Engineer: The site is a helical stretch of a PspA/IM30 family protein from Paenibacillus macerans, where phenylalanines and small hydrophobic side chains lie among charges and amides. How does a binder cover the greasy parts without stranding the polar ones?

The target, possibly a single domain, is: MDFFDKLKAGVAEAGSKAKTVVEVNRLKMQNNTLQGQIDQQYQEMGKRVFEAAQGGNWPLGKEAFTQNMERILKLKAEIDGNLAQIASLSE

The starting minibinder, 89 residues long, is: SSFEELLAKMEKTVANFKEILKLIDTGEDIAKKNGISEAEVKEIMEKVQDEFEEYEKEFAEINKEMNEELKKEKEEHEEEEEEEEEKNG

Analyst: It lays two helices along that stretch. All structures and outcomes here are computed predictions, not measurements.

Engineer: What happens with the binder substitutions E28W and V41K?

Analyst: The modelled interaction gets much weaker, and the variant has no reliable placement. Glu28 originally touches target Phe4 and forms a salt bridge with target Lys8, while Val41 rests on target Phe3 and Phe4. Losing the ion pair or putting a charge against those rings could each be costly.

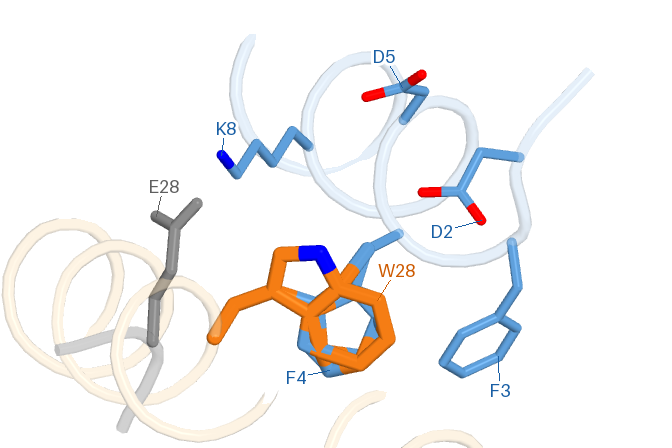
E28W is shown near target Phe4, Asp5 and Lys8, with the old side chain gray, the new one orange and target residues blue. In every panel, a dashed line is a polar contact in that particular model; the text follows the consensus of the predictions, so the two can differ.

Engineer: And V14T, D25S, E38D and V41A?

Analyst: Computed binding goes down. Thr14 keeps valine's contact with target Ala18 but loses Lys19, and Ser25 gives up the salt bridge to target Lys8. Asp38 and Ala41 no longer reach the target's phenylalanines. Several small losses may add up.

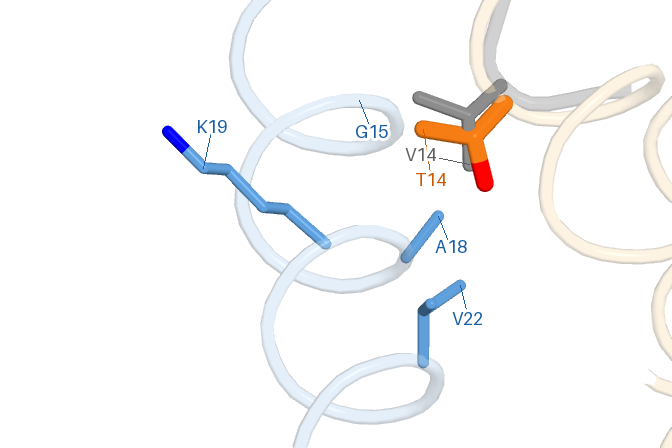
V14T is shown with target Ala18, Lys19 and Val22.

Engineer: How about I24V with E28D?

Analyst: Predicted binding falls sharply, leaving no dependable pose. Ile24 lies against target Leu7 and Lys8, the lysine that Glu28 pairs with. Each replacement is one carbon smaller, so reach may matter here.

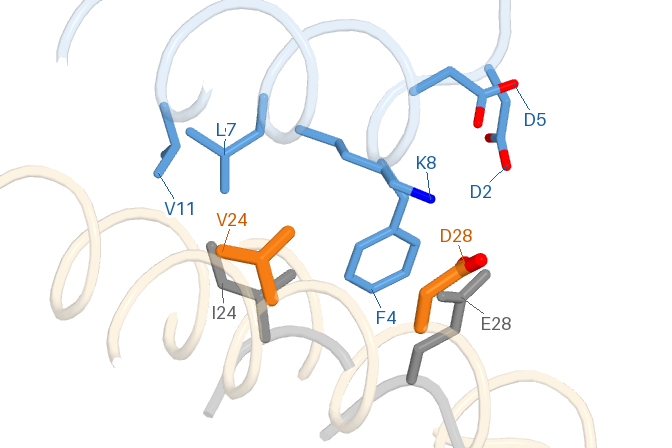
I24V and E28D are shown with target Phe4, Leu7 and Lys8.

Engineer: What do M45G and K74I do?

Analyst: They weaken the modelled interaction. Met45 covers target Phe3 and Phe4, which glycine only grazes, although binder Val48 picks up target Leu7. Position 74 has no lasting target contact either way, so lost aromatic cover is a plausible cause.

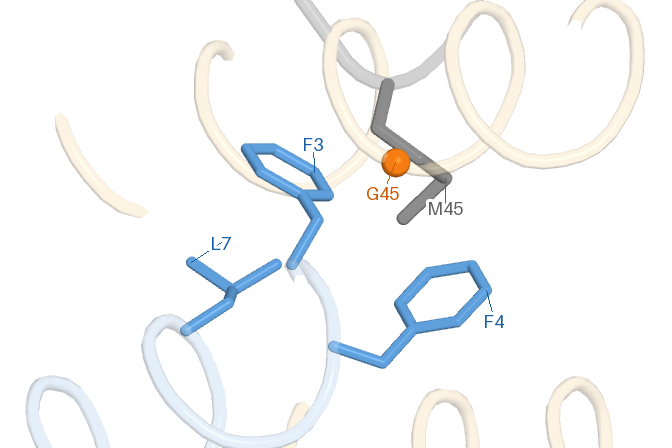
M45G is shown with target Phe3, Phe4 and Leu7.

Engineer: And E4D with F59M?

Analyst: Computed binding drops steeply, and the placement becomes uncertain. In the starting design, Glu4 touches target Met29, and Phe59 spans target Ala18, Val21 and Val22. A flexible methionine may fill that shallow patch less well than a ring.

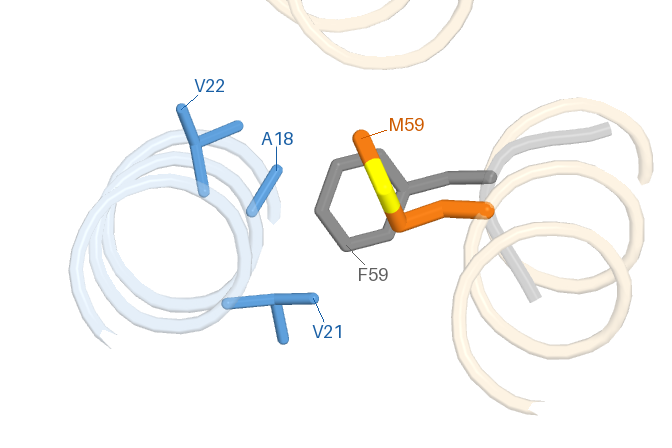
F59M is shown with target Ala18, Val21 and Val22.

Engineer: What about I24V with K42I?

Analyst: The modelled interaction is far weaker, with no trustworthy pose. Lys42 only brushes target Phe3 to begin with. Two large losses now share I24V, which points toward its contact with target Leu7 and Lys8 without isolating it.

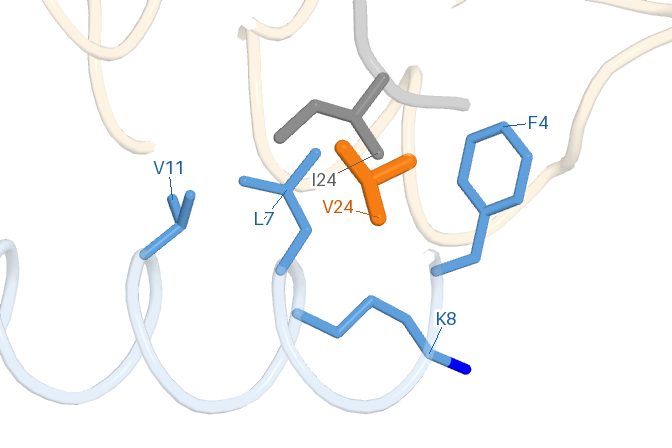
I24V is shown with target Leu7, Lys8 and Val11.

Engineer: How do L7Y, M10R, E28D and E73D fare?

Analyst: Predicted binding goes down a long way, and no clear arrangement emerges. Binder Leu7 sits against target Val22, Arg26 and Met29, with Met10 skimming Val21, Val22 and Asn25, so larger residues could crowd that area. Glu28 is shortened again, as is Glu73, which lightly touches target Asn32.

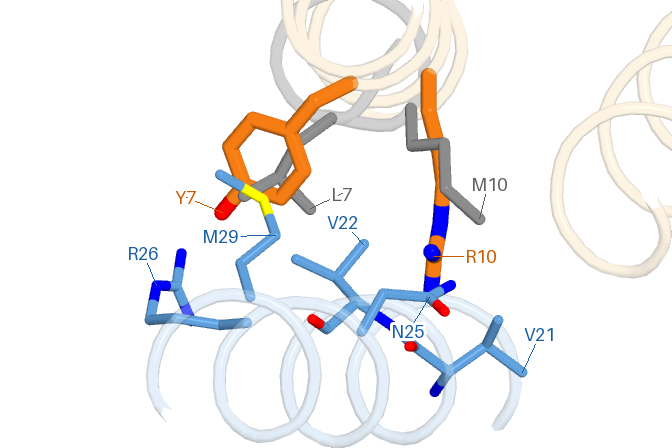
L7Y and M10R are overlaid on the earlier design's pose near target Val22, Asn25, Arg26 and Met29.

Engineer: And A31V with M66Q?

Analyst: Computed binding declines, and the pose is unreliable. Ala31 has no regular target contact, while Met66 leans on target Asn25. Glutamine is a reasonable partner for asparagine, so the old contacts don't explain this.

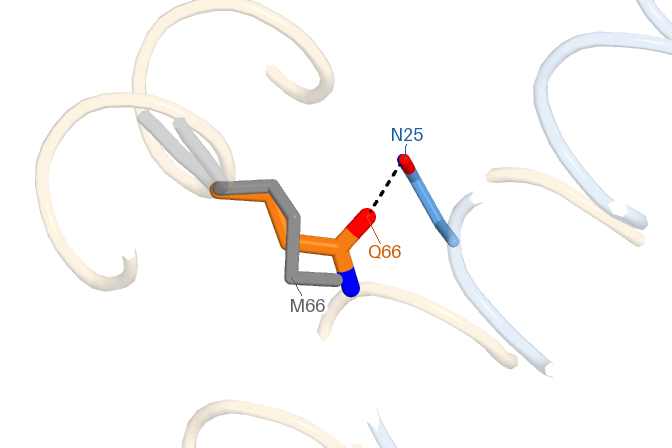
M66Q is shown with target Asn25.

Engineer: What if M45G and M66Q are combined?

Analyst: The modelled interaction weakens greatly, without a settled placement. Two methionine contacts change at once, one on target Phe3 and Phe4 and one on target Asn25. This design may be unable to spare both.

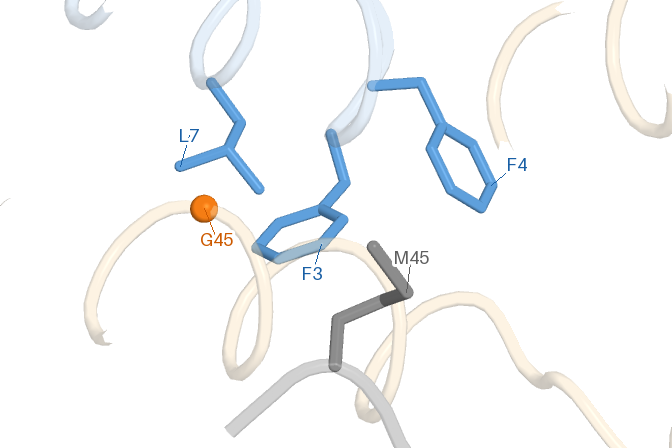
M45G is overlaid on the earlier design's pose beside target Phe3, Phe4 and Leu7.

Engineer: What comes of F52Y and F59M?

Analyst: A large fall in predicted binding, again with an uncertain pose. Phe52 lies on target Val11 and Ala14, which offer no side-chain partner for a tyrosine hydroxyl. Phe59 also loses its ring, so either could be responsible.

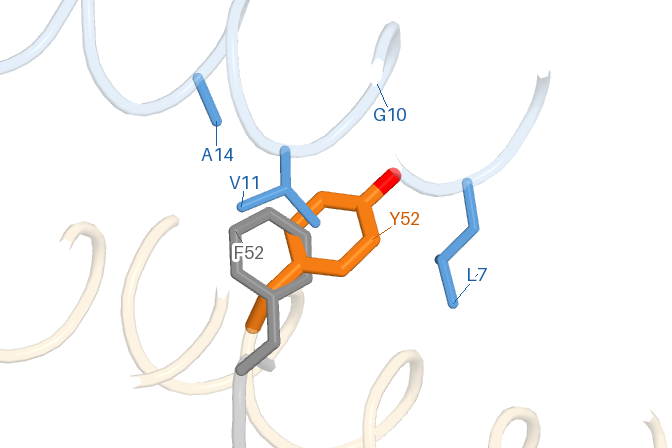
F52Y is shown with target Gly10, Val11 and Ala14.

Engineer: And E4Y, M10F, E38Y and M45L?

Analyst: Computed binding is much lower, and the variant cannot be placed with confidence. Three rings arrive at positions bordering target Met29, Val22 and Phe3, while a branched leucine replaces the methionine on target Phe3 and Phe4. Crowding is possible, but unproven.

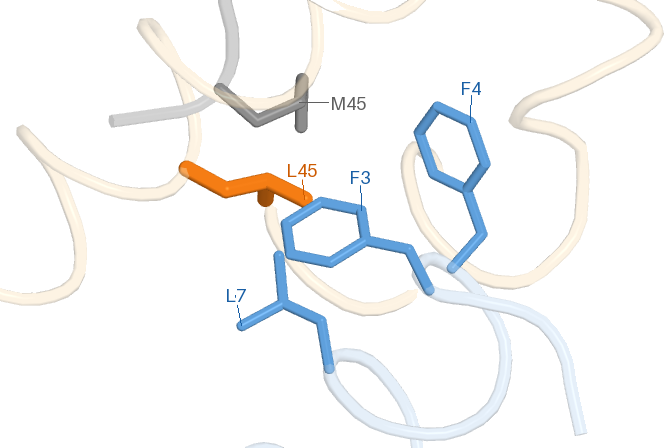
M45L is overlaid on the earlier design's pose beside target Phe3, Phe4 and Leu7.

Engineer: How about L7Q with K74I?

Analyst: The modelled interaction gets stronger, making this the best design so far, and both substitutions carry forward. Gln7 trades leucine's packing for a hydrogen bond to the backbone of target Val22. Ile74 meets target Asn32, where lysine had no stable contact. Binder Leu70 gains target Asn25 and Met29, and Glu73 also gains Met29. Ile74 made no such contact alongside M45G, so its role seems to depend on context.

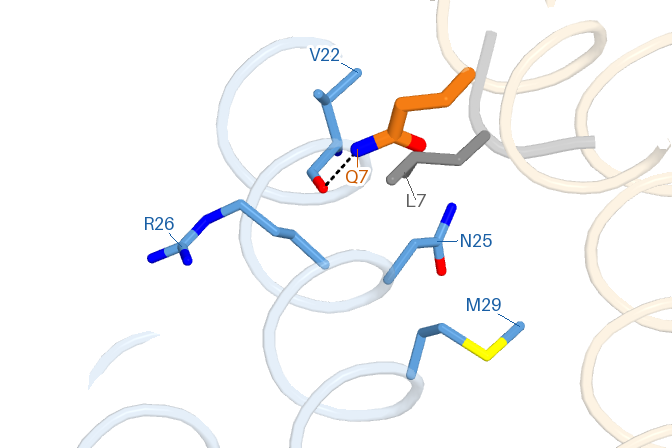
L7Q is shown with target Val22, Arg26 and Met29.

Engineer: From there, what do V14I and I20L do?

Analyst: Predicted binding goes down sharply. Ile14 adds target Val22 to Ala18 and Lys19, but Leu20 scarcely reaches target Val11, which isoleucine packs against. Nearby, binder Phe17 shifts from target Ala18 toward Val11, and Met10 replaces Glu11 on target Val22. The altered branching at position 20 may disturb the fit.

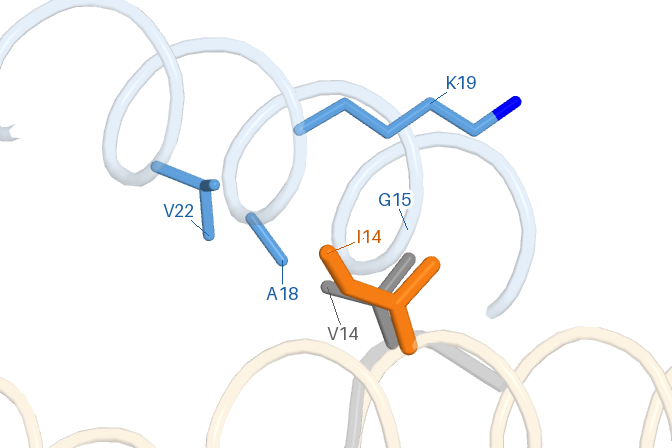
V14I is shown with target Ala18, Lys19 and Val22.

Engineer: And E28G with H77M?

Analyst: The modelled interaction becomes far weaker, and its geometry is unresolved. Glycine cannot keep Glu28's contacts with target Phe4 and Lys8, and methionine cannot supply His77's hydrogen bond to target Asp39. Polar links are removed at both ends of the site.

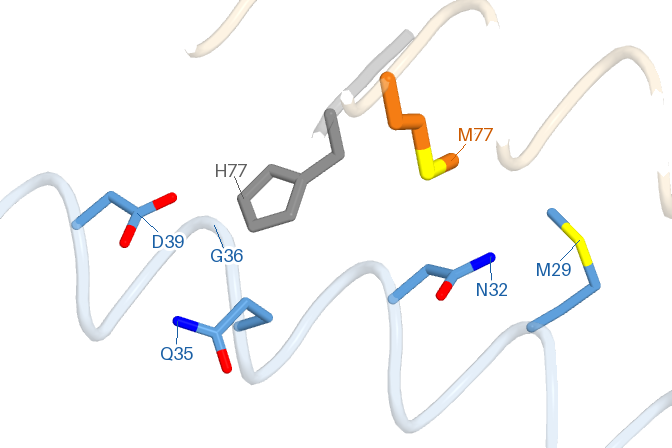
H77M is shown with target Asn32, Gly36 and Asp39.

Engineer: What about Q7P, F17L, I20M and E28D?

Analyst: Computed binding plunges, with no credible pose. Proline removes the amide that bonds to target Val22 and can distort a helix. The other substitutions alter Phe17 on target Ala14, Gly15 and Ala18, Ile20 on target Val11, and Glu28 on target Lys8. Their effects cannot be separated.

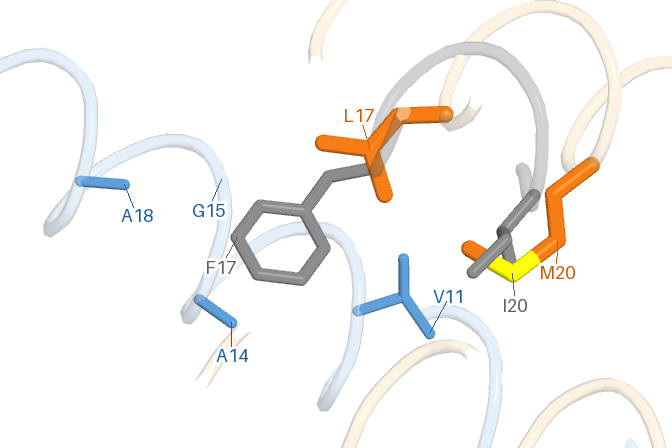
F17L and I20M are overlaid on the earlier design's pose near target Val11, Ala14, Gly15 and Ala18.

Engineer: How do G27A and H77R fare?

Analyst: Computed binding goes up, and both join the best design so far. Where histidine has a hydrogen bond to target Asp39, Arg77 forms a salt bridge, bonds to target Asn32, and lies along Gln35 and Gly36. Binder Glu73 also gains a backbone hydrogen bond with Asn32. Arginine's length and charge seem well suited here, though Ala27, without steady target contact, may help by stabilizing its helix.

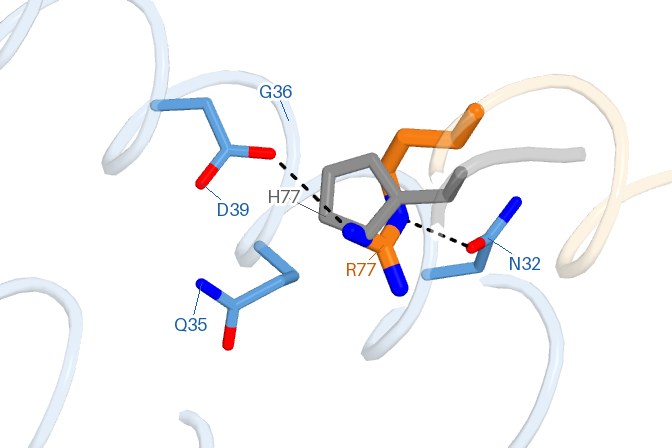
H77R is shown with target Asn32, Gln35, Gly36 and Asp39.

Engineer: And V14I, M66Q, E73Q and E81A?

Analyst: The modelled interaction strengthens, so all four are kept. Gln66 retains methionine's contact with target Asn25 and adds a hydrogen bond. Ala81 removes a negative charge beside target Asp39, probably easing repulsion. Gln73 stays on target Met29 but loses the Asn32 bond, and Ile14 keeps target Ala18 and Lys19. Elsewhere, binder Met10 and Phe59 gain contact with target Val22, while Phe17 leaves target Gly15 and Ala18. V14I and M66Q both appear in earlier losses, so neither is a benefit in every setting.

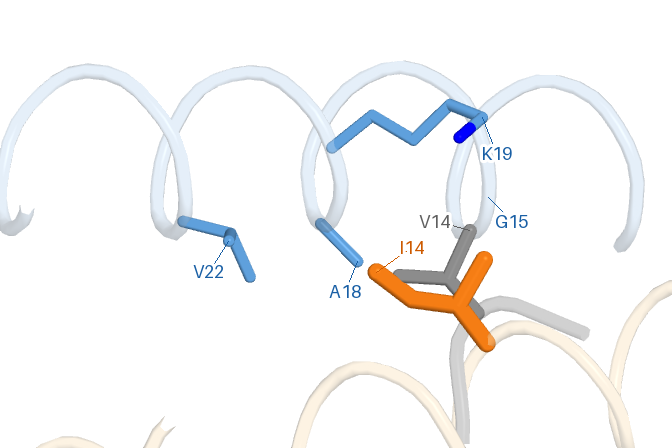
V14I is shown with target Gly15, Ala18 and Lys19.

Engineer: What happens with T13K and M45G?

Analyst: Predicted binding holds about level, and neither is kept. Position 13 stays clear of the target. Gly45 largely uncovers target Phe3 and Phe4, and binder Glu38 loses its hold on Phe3. However, Ile24 and Ala27 now meet target Phe4, and Val48 meets target Leu7, which may compensate.

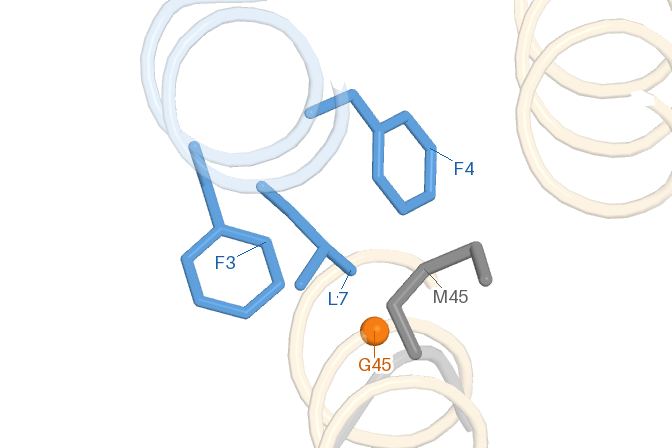
M45G is shown beside target Phe3, Phe4 and Leu7.

Engineer: And M45G with Q49L?

Analyst: The modelled interaction is essentially unchanged, so the best design so far stands. Gly45 again gives up methionine's packing, and Leu49 only skims target Leu7, which glutamine rests against. The same neighbors fill in, and Glu38 again loses target Phe3. Met45 seems more dispensable here than in the starting design.

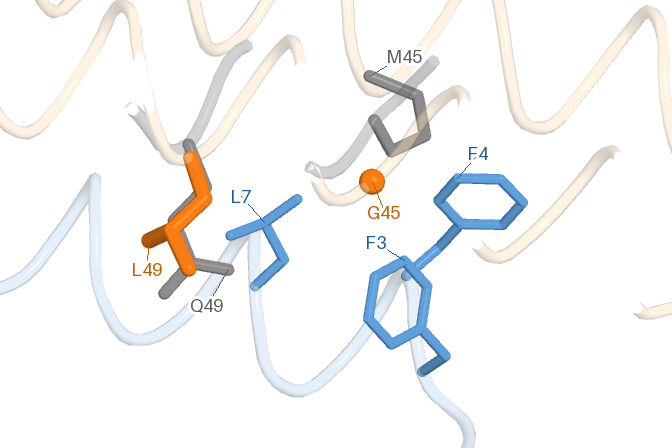
M45G and Q49L are shown with target Phe3, Phe4 and Leu7.

Engineer: Which design comes out best overall?

Analyst: The one carrying L7Q, V14I, G27A, M66Q, E73Q, K74I, H77R and E81A. Its computed binding is far stronger than the starting design's, and its interface is confidently predicted.

Its sequence is: SSFEELQAKMEKTIANFKEILKLIDTAEDIAKKNGISEAEVKEIMEKVQDEFEEYEKEFAEINKEQNEELKKQIEEREEEAEEEEEKNG

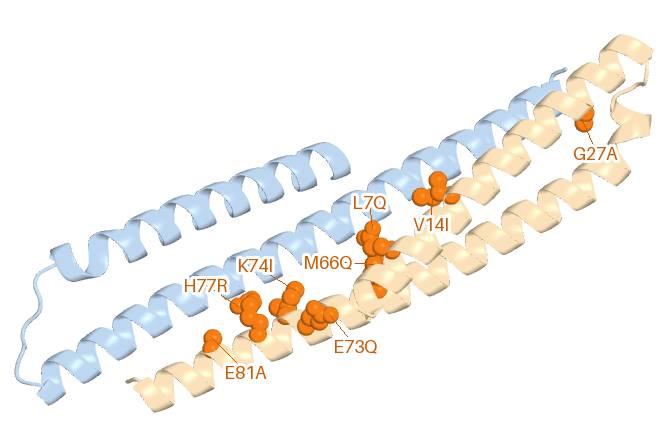
The whole final complex is shown with the target pale blue, the binder pale orange, and side chains that differ from the start as orange spheres.

Engineer: So what does this target want from a binder?

Analyst: The predictions favor a hydrophobic core with well-matched polar partners around it, though every substitution is seen only in combination. Binder Phe17, Ile20, Leu21, Ile24, Phe52 and Phe59 cover the target from Leu7 to Val22. Val41 and Met45 meet the target's phenylalanines, and Asp25 and Glu28 pair with target Lys8. Every variant that replaces Glu28, Ile20, Ile24 or Phe59 loses heavily in predicted binding.

Farther along, the predictions favor glutamine at binder position 7 for the target Val22 backbone, amides at 63 and 66 for target Asn25, and isoleucine at 74 against target Asn32. Target Asp39 is best served by arginine at 77 and a small neutral residue at 81. They argue against shortening side chains around target Lys8, replacing the central phenylalanines, adding several bulky rings at once, or leaving an acid beside target Asp39.